# Fitting a minibinder to a charged face of a CBS-domain protein

A protein surface covered in charged and polar side chains is already well served by water. A binder has to displace that water, replace the hydrogen bonds it provided, and cope with positive and negative charges lying side by side. That is the problem posed by this site on a CBS-domain-containing membrane protein from Halanaerobiales.

The target sequence, which may be one domain of the protein: MSIVKKYMMRTLNSVCASDKLEDVIEVMHRTEMSVLPVVSYENEFLGTIYGKNILRNIIPEEYGFLESHRLLYEVNQAAENLDEIKDKKVKEYMSTNTVPIKEMSKMDNLADIMLHNDESYLFVINEDNKLRGYISRADLLCYLLDVGEDRR

The starting design, a helical minibinder of 87 residues: MEETPEERAERIIDELNNKLSIFLRAFRRAVRGRISREEEDAFVNKFDEAFFAEDFEELRELLDEAKERYGVDNPDARDLRRFLDEN

Here is the predicted structure of the unmutated complex.
């Protein structure tokens, strides 16, 4: 029986609700993670901040980045919109309805959770709600490959 | 019910994970605007590498460097140092 703690990736990379969006974007960029856990000062899980939701707040719904010459003008407007919010707090943009996974949970339940919630990362906590790590979609797929090999 | 050696090692790594995460957030806040983002990230990455290698001696040396080079000696740094010295 495989538990989450044995398969999770530990992480040192999290942000606090009082951090600025600009600082969050830098952490996302350097870690190459477009989703970060939001924690209390004492490392308790509070929620999740999504790069896609930051982008959604700076790009009008009717425009895309991939449209030809119009893209240049829309990028400049997006950059101006970002400047207007970059000093605002993570708390204003975070999701608090994300459900973390307990470290002693079984791996078998994660595929259903990840697909139903359209999540690329599931953050993992202990019994005291302290952040431990994450399971990415790729991590789950690798686990499933291992299960298939053990059956052979 | 006594803790096995494996359970003790895991508990120590769990606690290190927590304390190091707290310290690194405090470190980034303390140096932001005083050094380049590139220098900040390079130094923080050394902690990441030492953590995943379970290299407690390197972690202690990095804490010394944080204090000596960057002036970072806050309660989180001292708590982490005490933990490393005890384990």
């Amino acid at each position: 029986m495989s538990i989450v703690k044995k398969y999770m990736m530990r992480t040192l990379n999290s942000v606090c609700a009082s951090d600025k969006l600009e600082d969050v974007i830098e952490v996302m960029h350097r870690t190459e993670m477009s989703v970060l856990p939001v924690v209390s000062y004492e490392n308790e899980f509070l929620g999740t901040i999504y790069g896609k939701n930051i982008l959604r707040n700076i790009i009008p719904e009717e425009y895309g980045f991939l449209e030809s010459h119009r893209l240049l003008y829309e990028v400049n407007q997006a950059a101006e919109n970002l400047d207007e919010i970059k000093d605002k707090k993570v708390k204003e943009y975070m999701s608090t309805n994300t459900v973390p996974i307990k470290e002693m949970s079984k791996m078998d339940n994660l595929a259903d959770i990840m697909l139903h919630n359209d999540e690329s990362y599931l953050f993992v906590i202990n019994e005291d709600n302290k952040l431990r790590g994450y399971i990415s979609r790729a991590d789950l797929l690798c686990y499933l490959l291992d299960v298939g090999e053990d059956r052979r | 019910m006594e803790e096995t050696p494996e359970e003790r090692a895991e508990r120590i790594i769990d606690e290190l994970n927590n304390k190091l995460s707290i310290f690194l957030r405090a470190f980034r806040r303390a140096v932001r605007g005083r050094i380049s983002r590139e220098e900040e990230d390079a130094f923080v990455n050394k902690f990441d590498e030492a953590f995943f290698a379970e290299d407690f001696e390197e972690l202690r040396e990095l804490l010394d460097e944080a204090k000596e080079r960057y002036g970072v000696d806050n309660p989180d740094a001292r708590d982490l140092r005490r933990f490393l010295d005890e384990n």

All structures and outcomes here are computed predictions, and none has been tested in the lab.

At the start, the binder's helix 1 runs past the target's Lys5, Arg10, Leu12 and Asn43. Helix 2 reaches the target's Glu26 and Arg30 at one end, and its Arg10 and Leu12 at the other. Each variant is made from the running best and compared with it, and its mutations carry forward only if it takes that place.

## Arg25Trp

The binder's Arg25, on helix 1, hydrogen-bonds to the target's Ser14, Asn43 and Tyr41 backbone while lying against Val15 and Cys16. With tryptophan here, computed binding goes down sharply, and the model cannot place the binder with confidence. A rigid ring system probably cannot reproduce the spread of hydrogen bonds that arginine offers.

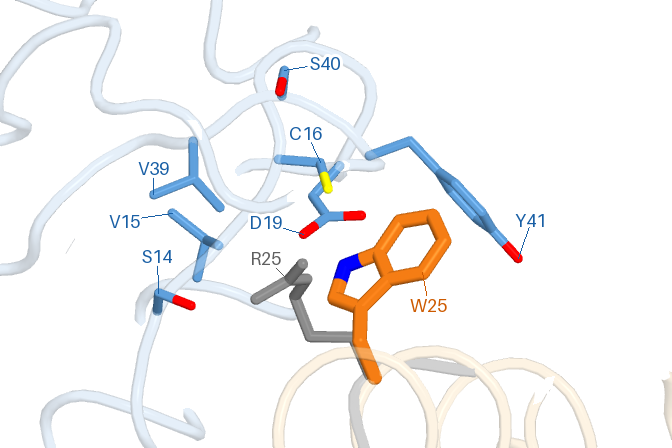
Arg25Trp laid onto the earlier design's pose, with the old side chain in gray, the new one in orange, and target residues including Ser14, Cys16 and Tyr41 in blue. Each close-up shows one of several predicted models, with close polar atoms joined by dashes; some don't hold up in repeat predictions, and the text doesn't count them.

## Asp76Ser

On binder helix 4, Asp76 hydrogen-bonds to the target's Tyr41. Serine leaves computed binding about level. The bond disappears, as does the one from binder Arg25 to the Tyr41 backbone, while binder Arg29 settles against that tyrosine. The aspartate's bond appears dispensable, or at least easy to offset.

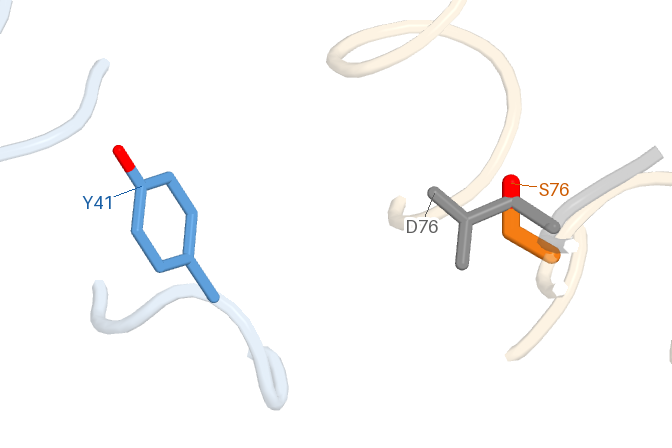
Asp76Ser beside the target's Tyr41.

## Ile13Ala/Asp76Gln

This variant trims Ile13, which rests against the target's Arg10 from helix 1, and puts glutamine in place of Asp76, the partner of target Tyr41. By the model, it is far less likely to bind. Alanine hardly reaches Arg10, and glutamine finds no lasting partner. The changes around Tyr41 match those tolerated with serine, so suspicion falls on the lost isoleucine packing, though that mutation is not tested alone.

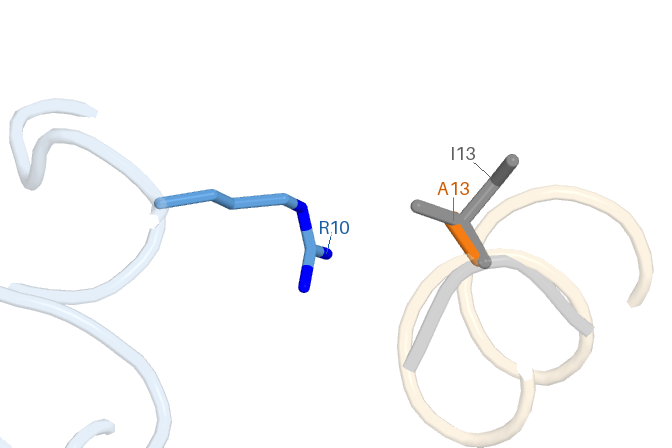
Ile13Ala next to the target's Arg10.

## Phe51Tyr/Phe52Leu

On binder helix 2, Phe51 covers the target's Arg10 and Leu12, and Phe52 also leans on Arg10. Changing them to tyrosine and leucine sends computed binding far down, with no reliable bound arrangement. Aromatic faces suit arginine's flat, charged tip, so losing a ring may be costly, as may burying a new hydroxyl. This pair cannot separate the two effects.

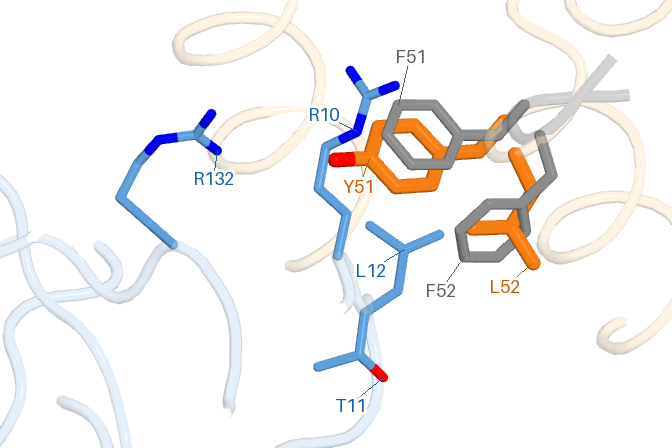
Phe51Tyr/Phe52Leu with the target's Arg10, Thr11, Leu12 and Arg132.

## Phe52Trp

Here the binder's Phe52, on target Arg10, becomes a larger aromatic residue. The model finds this variant much less likely to bind. Tryptophan still lies on Arg10 and also reaches the target's Met9, so the contacts do not explain the drop. Perhaps the space suits only the smaller ring.

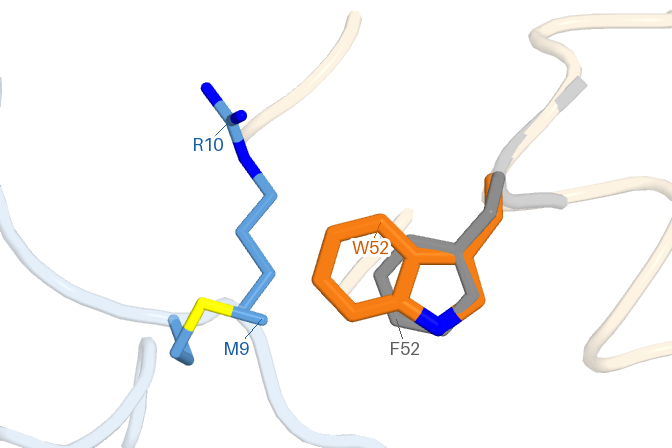
Phe52Trp alongside the target's Met9 and Arg10.

## Val44Ile

Val44, on binder helix 2, has no consistent contact with the target. With isoleucine, computed binding goes up, and this variant replaces the starting design as the running best.

The longer side chain reaches the target's Arg30. Over on helix 1, binder Arg28 gains a salt bridge to target Asp19 and contact with Val27, and binder Arg25 adds a hydrogen bond to the target's Ser40 backbone. The extra carbon plausibly fills a gap and helps both helices sit more snugly.

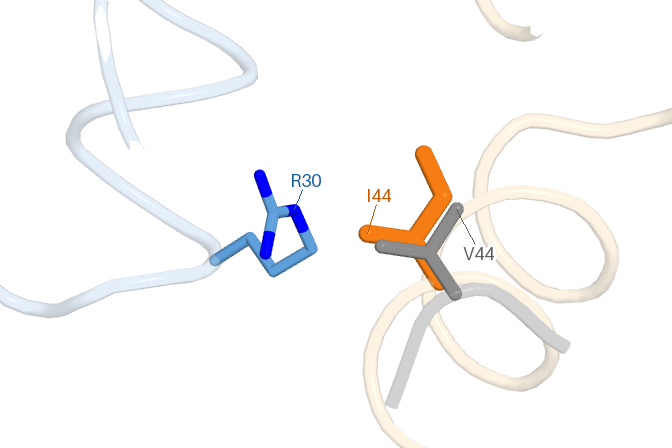
Val44Ile near the target's Arg30.

## Phe52Leu

With Ile44 now in place, the binder's Phe52, which lies on target Arg10, changes to leucine without any companion mutation. Computed binding falls steeply, and the model settles on no convincing complex. Taken with the tryptophan result, this suggests that the position needs phenylalanine's particular size and flat shape, beyond simply being hydrophobic.

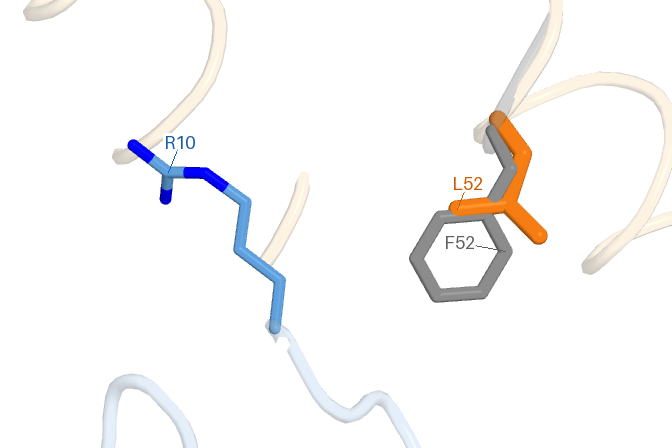
Phe52Leu laid onto the earlier design's pose, with the target's Arg10.

## Phe51Asp

The binder's Phe51 spans the target's Arg10 and Leu12, and aspartate swaps its ring for a short acid. The result is far less likely to bind, by the model, and its position on the target is uncertain. Although an acid could pair with arginine, it probably cannot make up for removing the nonpolar cover from Leu12.

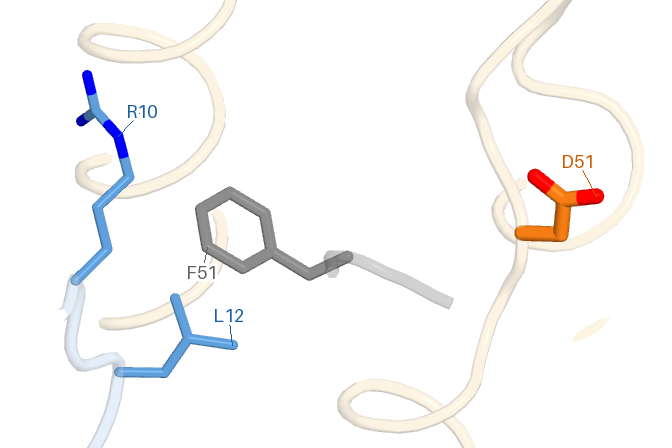
Phe51Asp superimposed on the earlier design's pose, by the target's Arg10 and Leu12.

## Leu20Lys/Asp48Glu

In the running best, Leu20 on helix 1 touches the target's Leu12, and Asp48 on helix 2 forms a salt bridge with target Arg30. With lysine and glutamate in their places, computed binding goes down a long way.

Lys20 holds no contact, and Glu48 merely grazes target Thr11. Binder Ile13 comes off Arg10, and binder Asn17 trades its original hydrogen bonds for one to the Arg10 backbone. Either a charge near Leu12 or the broken salt bridge could be responsible.

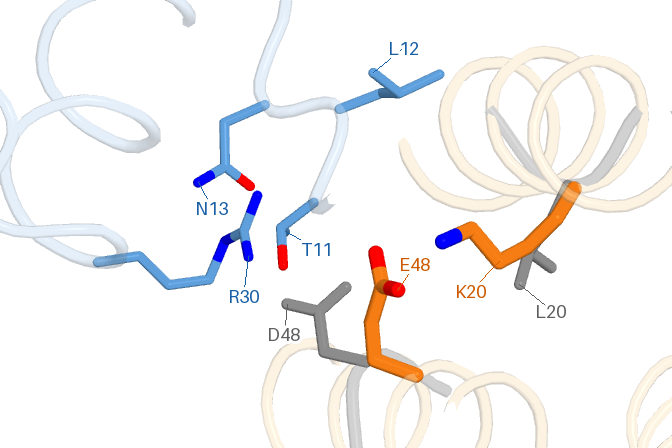
Leu20Lys/Asp48Glu with the target's Thr11, Leu12, Asn13 and Arg30.

## Asn18Ile/Glu40Lys

Asn18 on binder helix 1 hydrogen-bonds to the target's Asn43, while Glu40 on helix 2 sits near the target's Glu26, another negative charge. Isoleucine and lysine make the design more likely to bind, by the model. Both join Ile44 in the running best.

Ile18 nestles against target Asn43 and Lys130, and Lys40 forms a salt bridge with Glu26. Binder Ser21 also meets Leu12, though binder Arg32 now lies near the like-charged target Lys20. Added packing and a repulsion turned into an attraction are both reasonable explanations, and their shares are unknown.

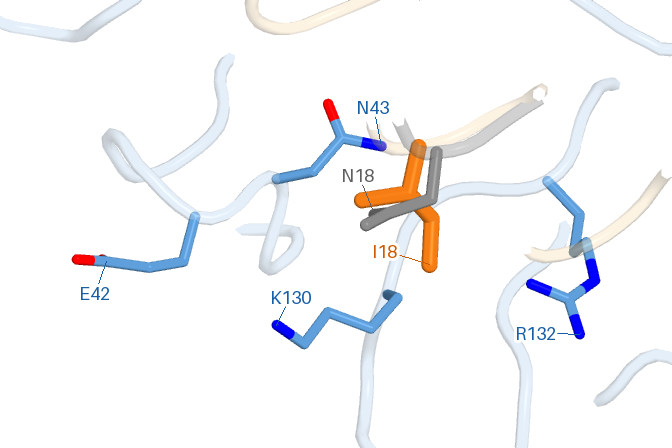
Asn18Ile among the target's Glu42, Asn43, Lys130 and Arg132.

## Leu24Met/Arg29Ser

Both positions are on binder helix 1, where Leu24 contacts the target's Leu12 and Arg29 pairs with its Asp19. Computed binding hardly moves with methionine and serine. Met24 keeps the Leu12 contact, Ser29 gives up the salt bridge, and binder Asp48 picks up a hydrogen bond to target Asn13. Methionine seems an adequate nonpolar substitute, and binder Arg28 may be partner enough for Asp19.

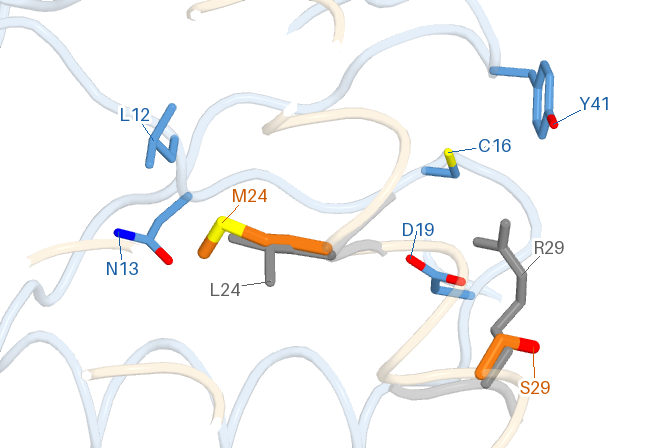
Leu24Met/Arg29Ser with target residues including Leu12, Asn13 and Asp19.

## Ser21Glu/Phe52Asp

Acids replace the binder's Ser21, which touches target Leu12 from helix 1, and Phe52, the ring on target Arg10. By the model, binding becomes much less likely.

Glu21 adds hydrogen bonds to the target's Ser14 and the backbone of Asn13 and Ser14. Asp52, however, has no stable partner, and binder Ile13 and Asn17 lose their hold on Arg10. Losing the ring is the likelier cause, given the other substitutions at position 52, but glutamate may contribute.

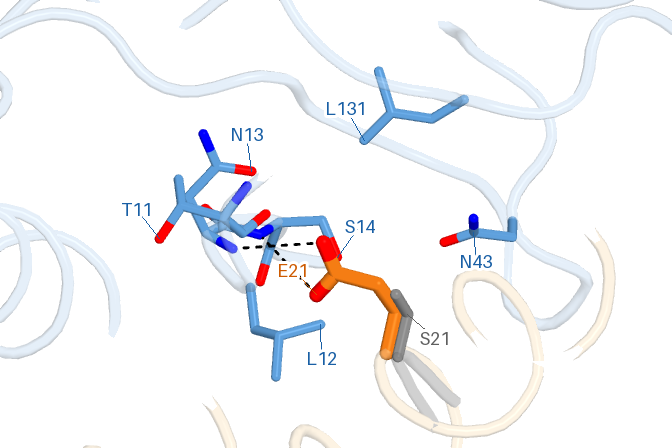
Ser21Glu amid target residues including Leu12, Asn13 and Ser14.

## Arg29Trp/Phe47Met

Tryptophan replaces the binder's Arg29, salt-bridged to target Asp19, and methionine replaces Phe47, which only brushes target Leu12 from helix 2. The model rates this variant about as likely to bind as the running best. Trp29 makes no lasting contact, Met47 stays at the fringe of Leu12, and binder Asp48 again bonds to target Asn13. Neither mutated position appears to bear much load.

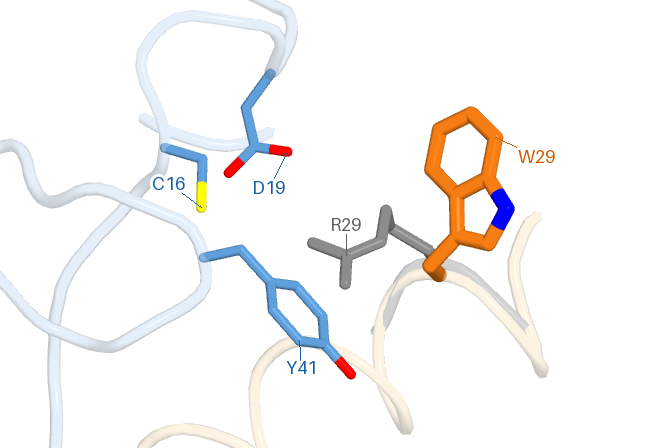
Arg29Trp with the target's Cys16, Asp19 and Tyr41.

## Asp41Val

Asp41, on binder helix 2, lies against the target's Arg30 and pairs with its charge. With valine, computed binding is essentially unchanged. The packing survives without the salt bridge, perhaps because binder Asp48 already gives Arg30 a countercharge.

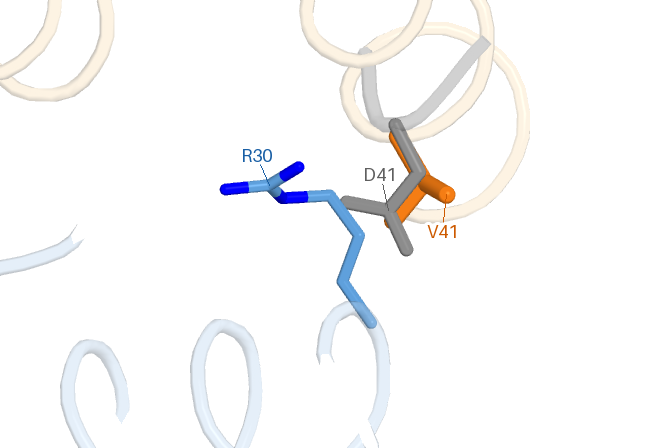
Asp41Val beside the target's Arg30.

## Asn17His/Ile22Lys

On binder helix 1, Asn17 hydrogen-bonds to the target's Arg10 and Thr11 backbone, and Ile22 rests on its Glu42. Histidine and lysine bring computed binding down heavily.

His17 keeps the Thr11 bond but engages target Arg132 in place of Arg10. Lys22 touches target Tyr41 and forms a salt bridge with Glu42, while binder Ser21 and Arg25 lose contact with Leu12 and Val39, respectively. The new interactions look sensible, so the cost may lie in the lost Arg10 bond or a shifted helix, with neither mutation singled out.

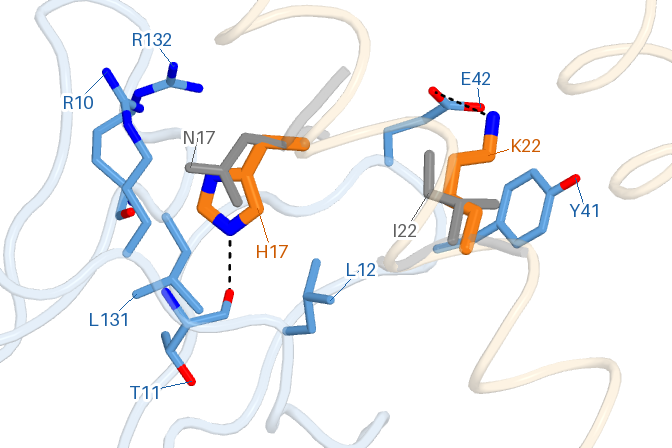
Asn17His/Ile22Lys with target residues including Arg10, Thr11, Glu42 and Arg132.

## Ser21Met

The binder's small Ser21 sits against the target's Leu12. Methionine makes computed binding go down. It retains Leu12 and extends to target Asn43 and Leu131, while binder Asp41 loses its salt bridge to Arg30. Asp41Val suggests that this bridge is expendable, so the contacts give no clear explanation. The added bulk may disturb how the binder seats.

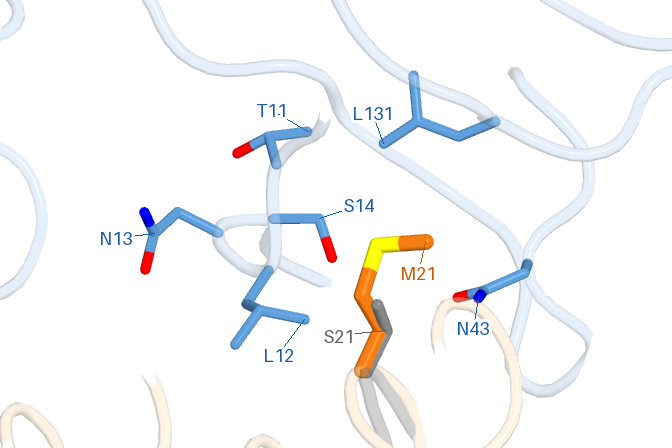
Ser21Met among target residues including Leu12, Asn43 and Leu131.

## Glu10Asp

Early in binder helix 1, Glu10 lies along the target's Lys5 and forms a salt bridge with it. Shortening it to aspartate leaves computed binding about where it was. Asp10 gives up the packing but pairs with both Lys5 and Arg10 of the target, so either acid seems to serve.

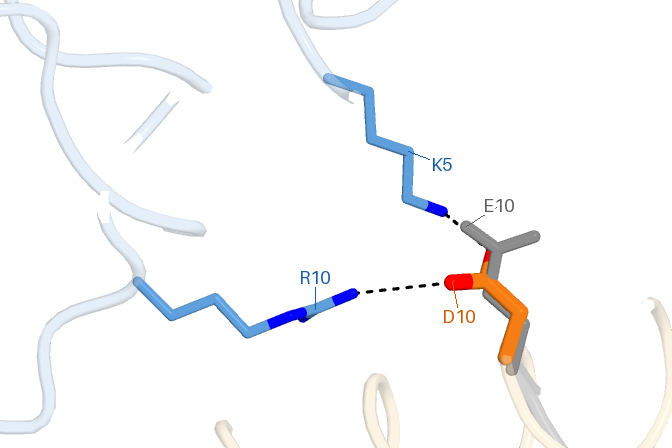
Glu10Asp with the target's Lys5 and Arg10.

## What this target wants from a binder

The best design overall is Asn18Ile/Glu40Lys/Val44Ile, which is far more likely to bind than the starting design, by the model, and has a confidently predicted interface.

Its sequence: MEETPEERAERIIDELNIKLSIFLRAFRRAVRGRISREEKDAFINKFDEAFFAEDFEELRELLDEAKERYGVDNPDARDLRRFLDEN

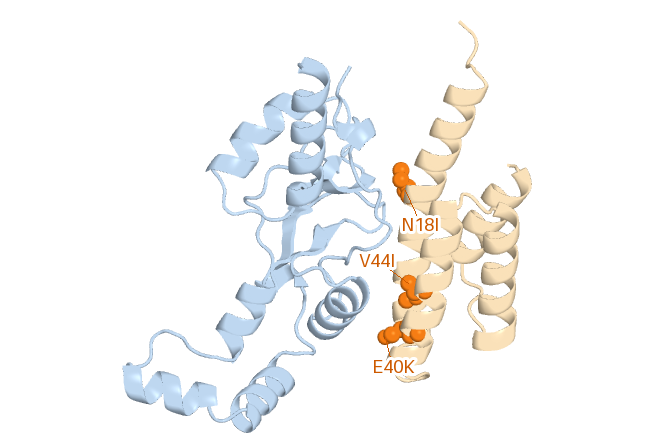
The whole final complex, with the target in pale blue, the binder in pale orange, and the side chains from Asn18Ile/Glu40Lys/Val44Ile as orange spheres.

The predictions favor a closely fitted nonpolar cover over the target's Arg10 and Leu12. The binder supplies it with phenylalanines at 51 and 52, supported by Ile13, Leu20 and a leucine or methionine at 24. Beside this patch, they favor keeping the hydrogen bonds of binder Arg25 and probably Asn17. The evidence is firmest for positions 25, 51 and 52, since 13, 17, 20 and 24 change only in pairs.

Around that core, the favored design matches the target's charges. Acids at binder positions 10 and 14 face the basic patch around target Lys5, binder Arg28 faces Asp19, Lys40 faces Glu26, and Asp48 faces Arg30. Nonpolar contact with polar residues also appears useful: Ile44 against target Arg30 raises computed binding by itself, and Ile18 against target Asn43 and Lys130 accompanies Lys40 in a further gain. Binder positions 29, 41, 47 and 76 accept at least some substitution.

The predictions argue against replacing either phenylalanine, putting a bulky ring at 25, enlarging Ser21 and, more tentatively, placing a charge at 20. They also caution against trusting extra contacts, since Trp52 and Met21 each touch more target residues and still lower computed binding. What they favor is leaving the fit around the target's Arg10 and Leu12 intact while improving packing and charge pairing around it.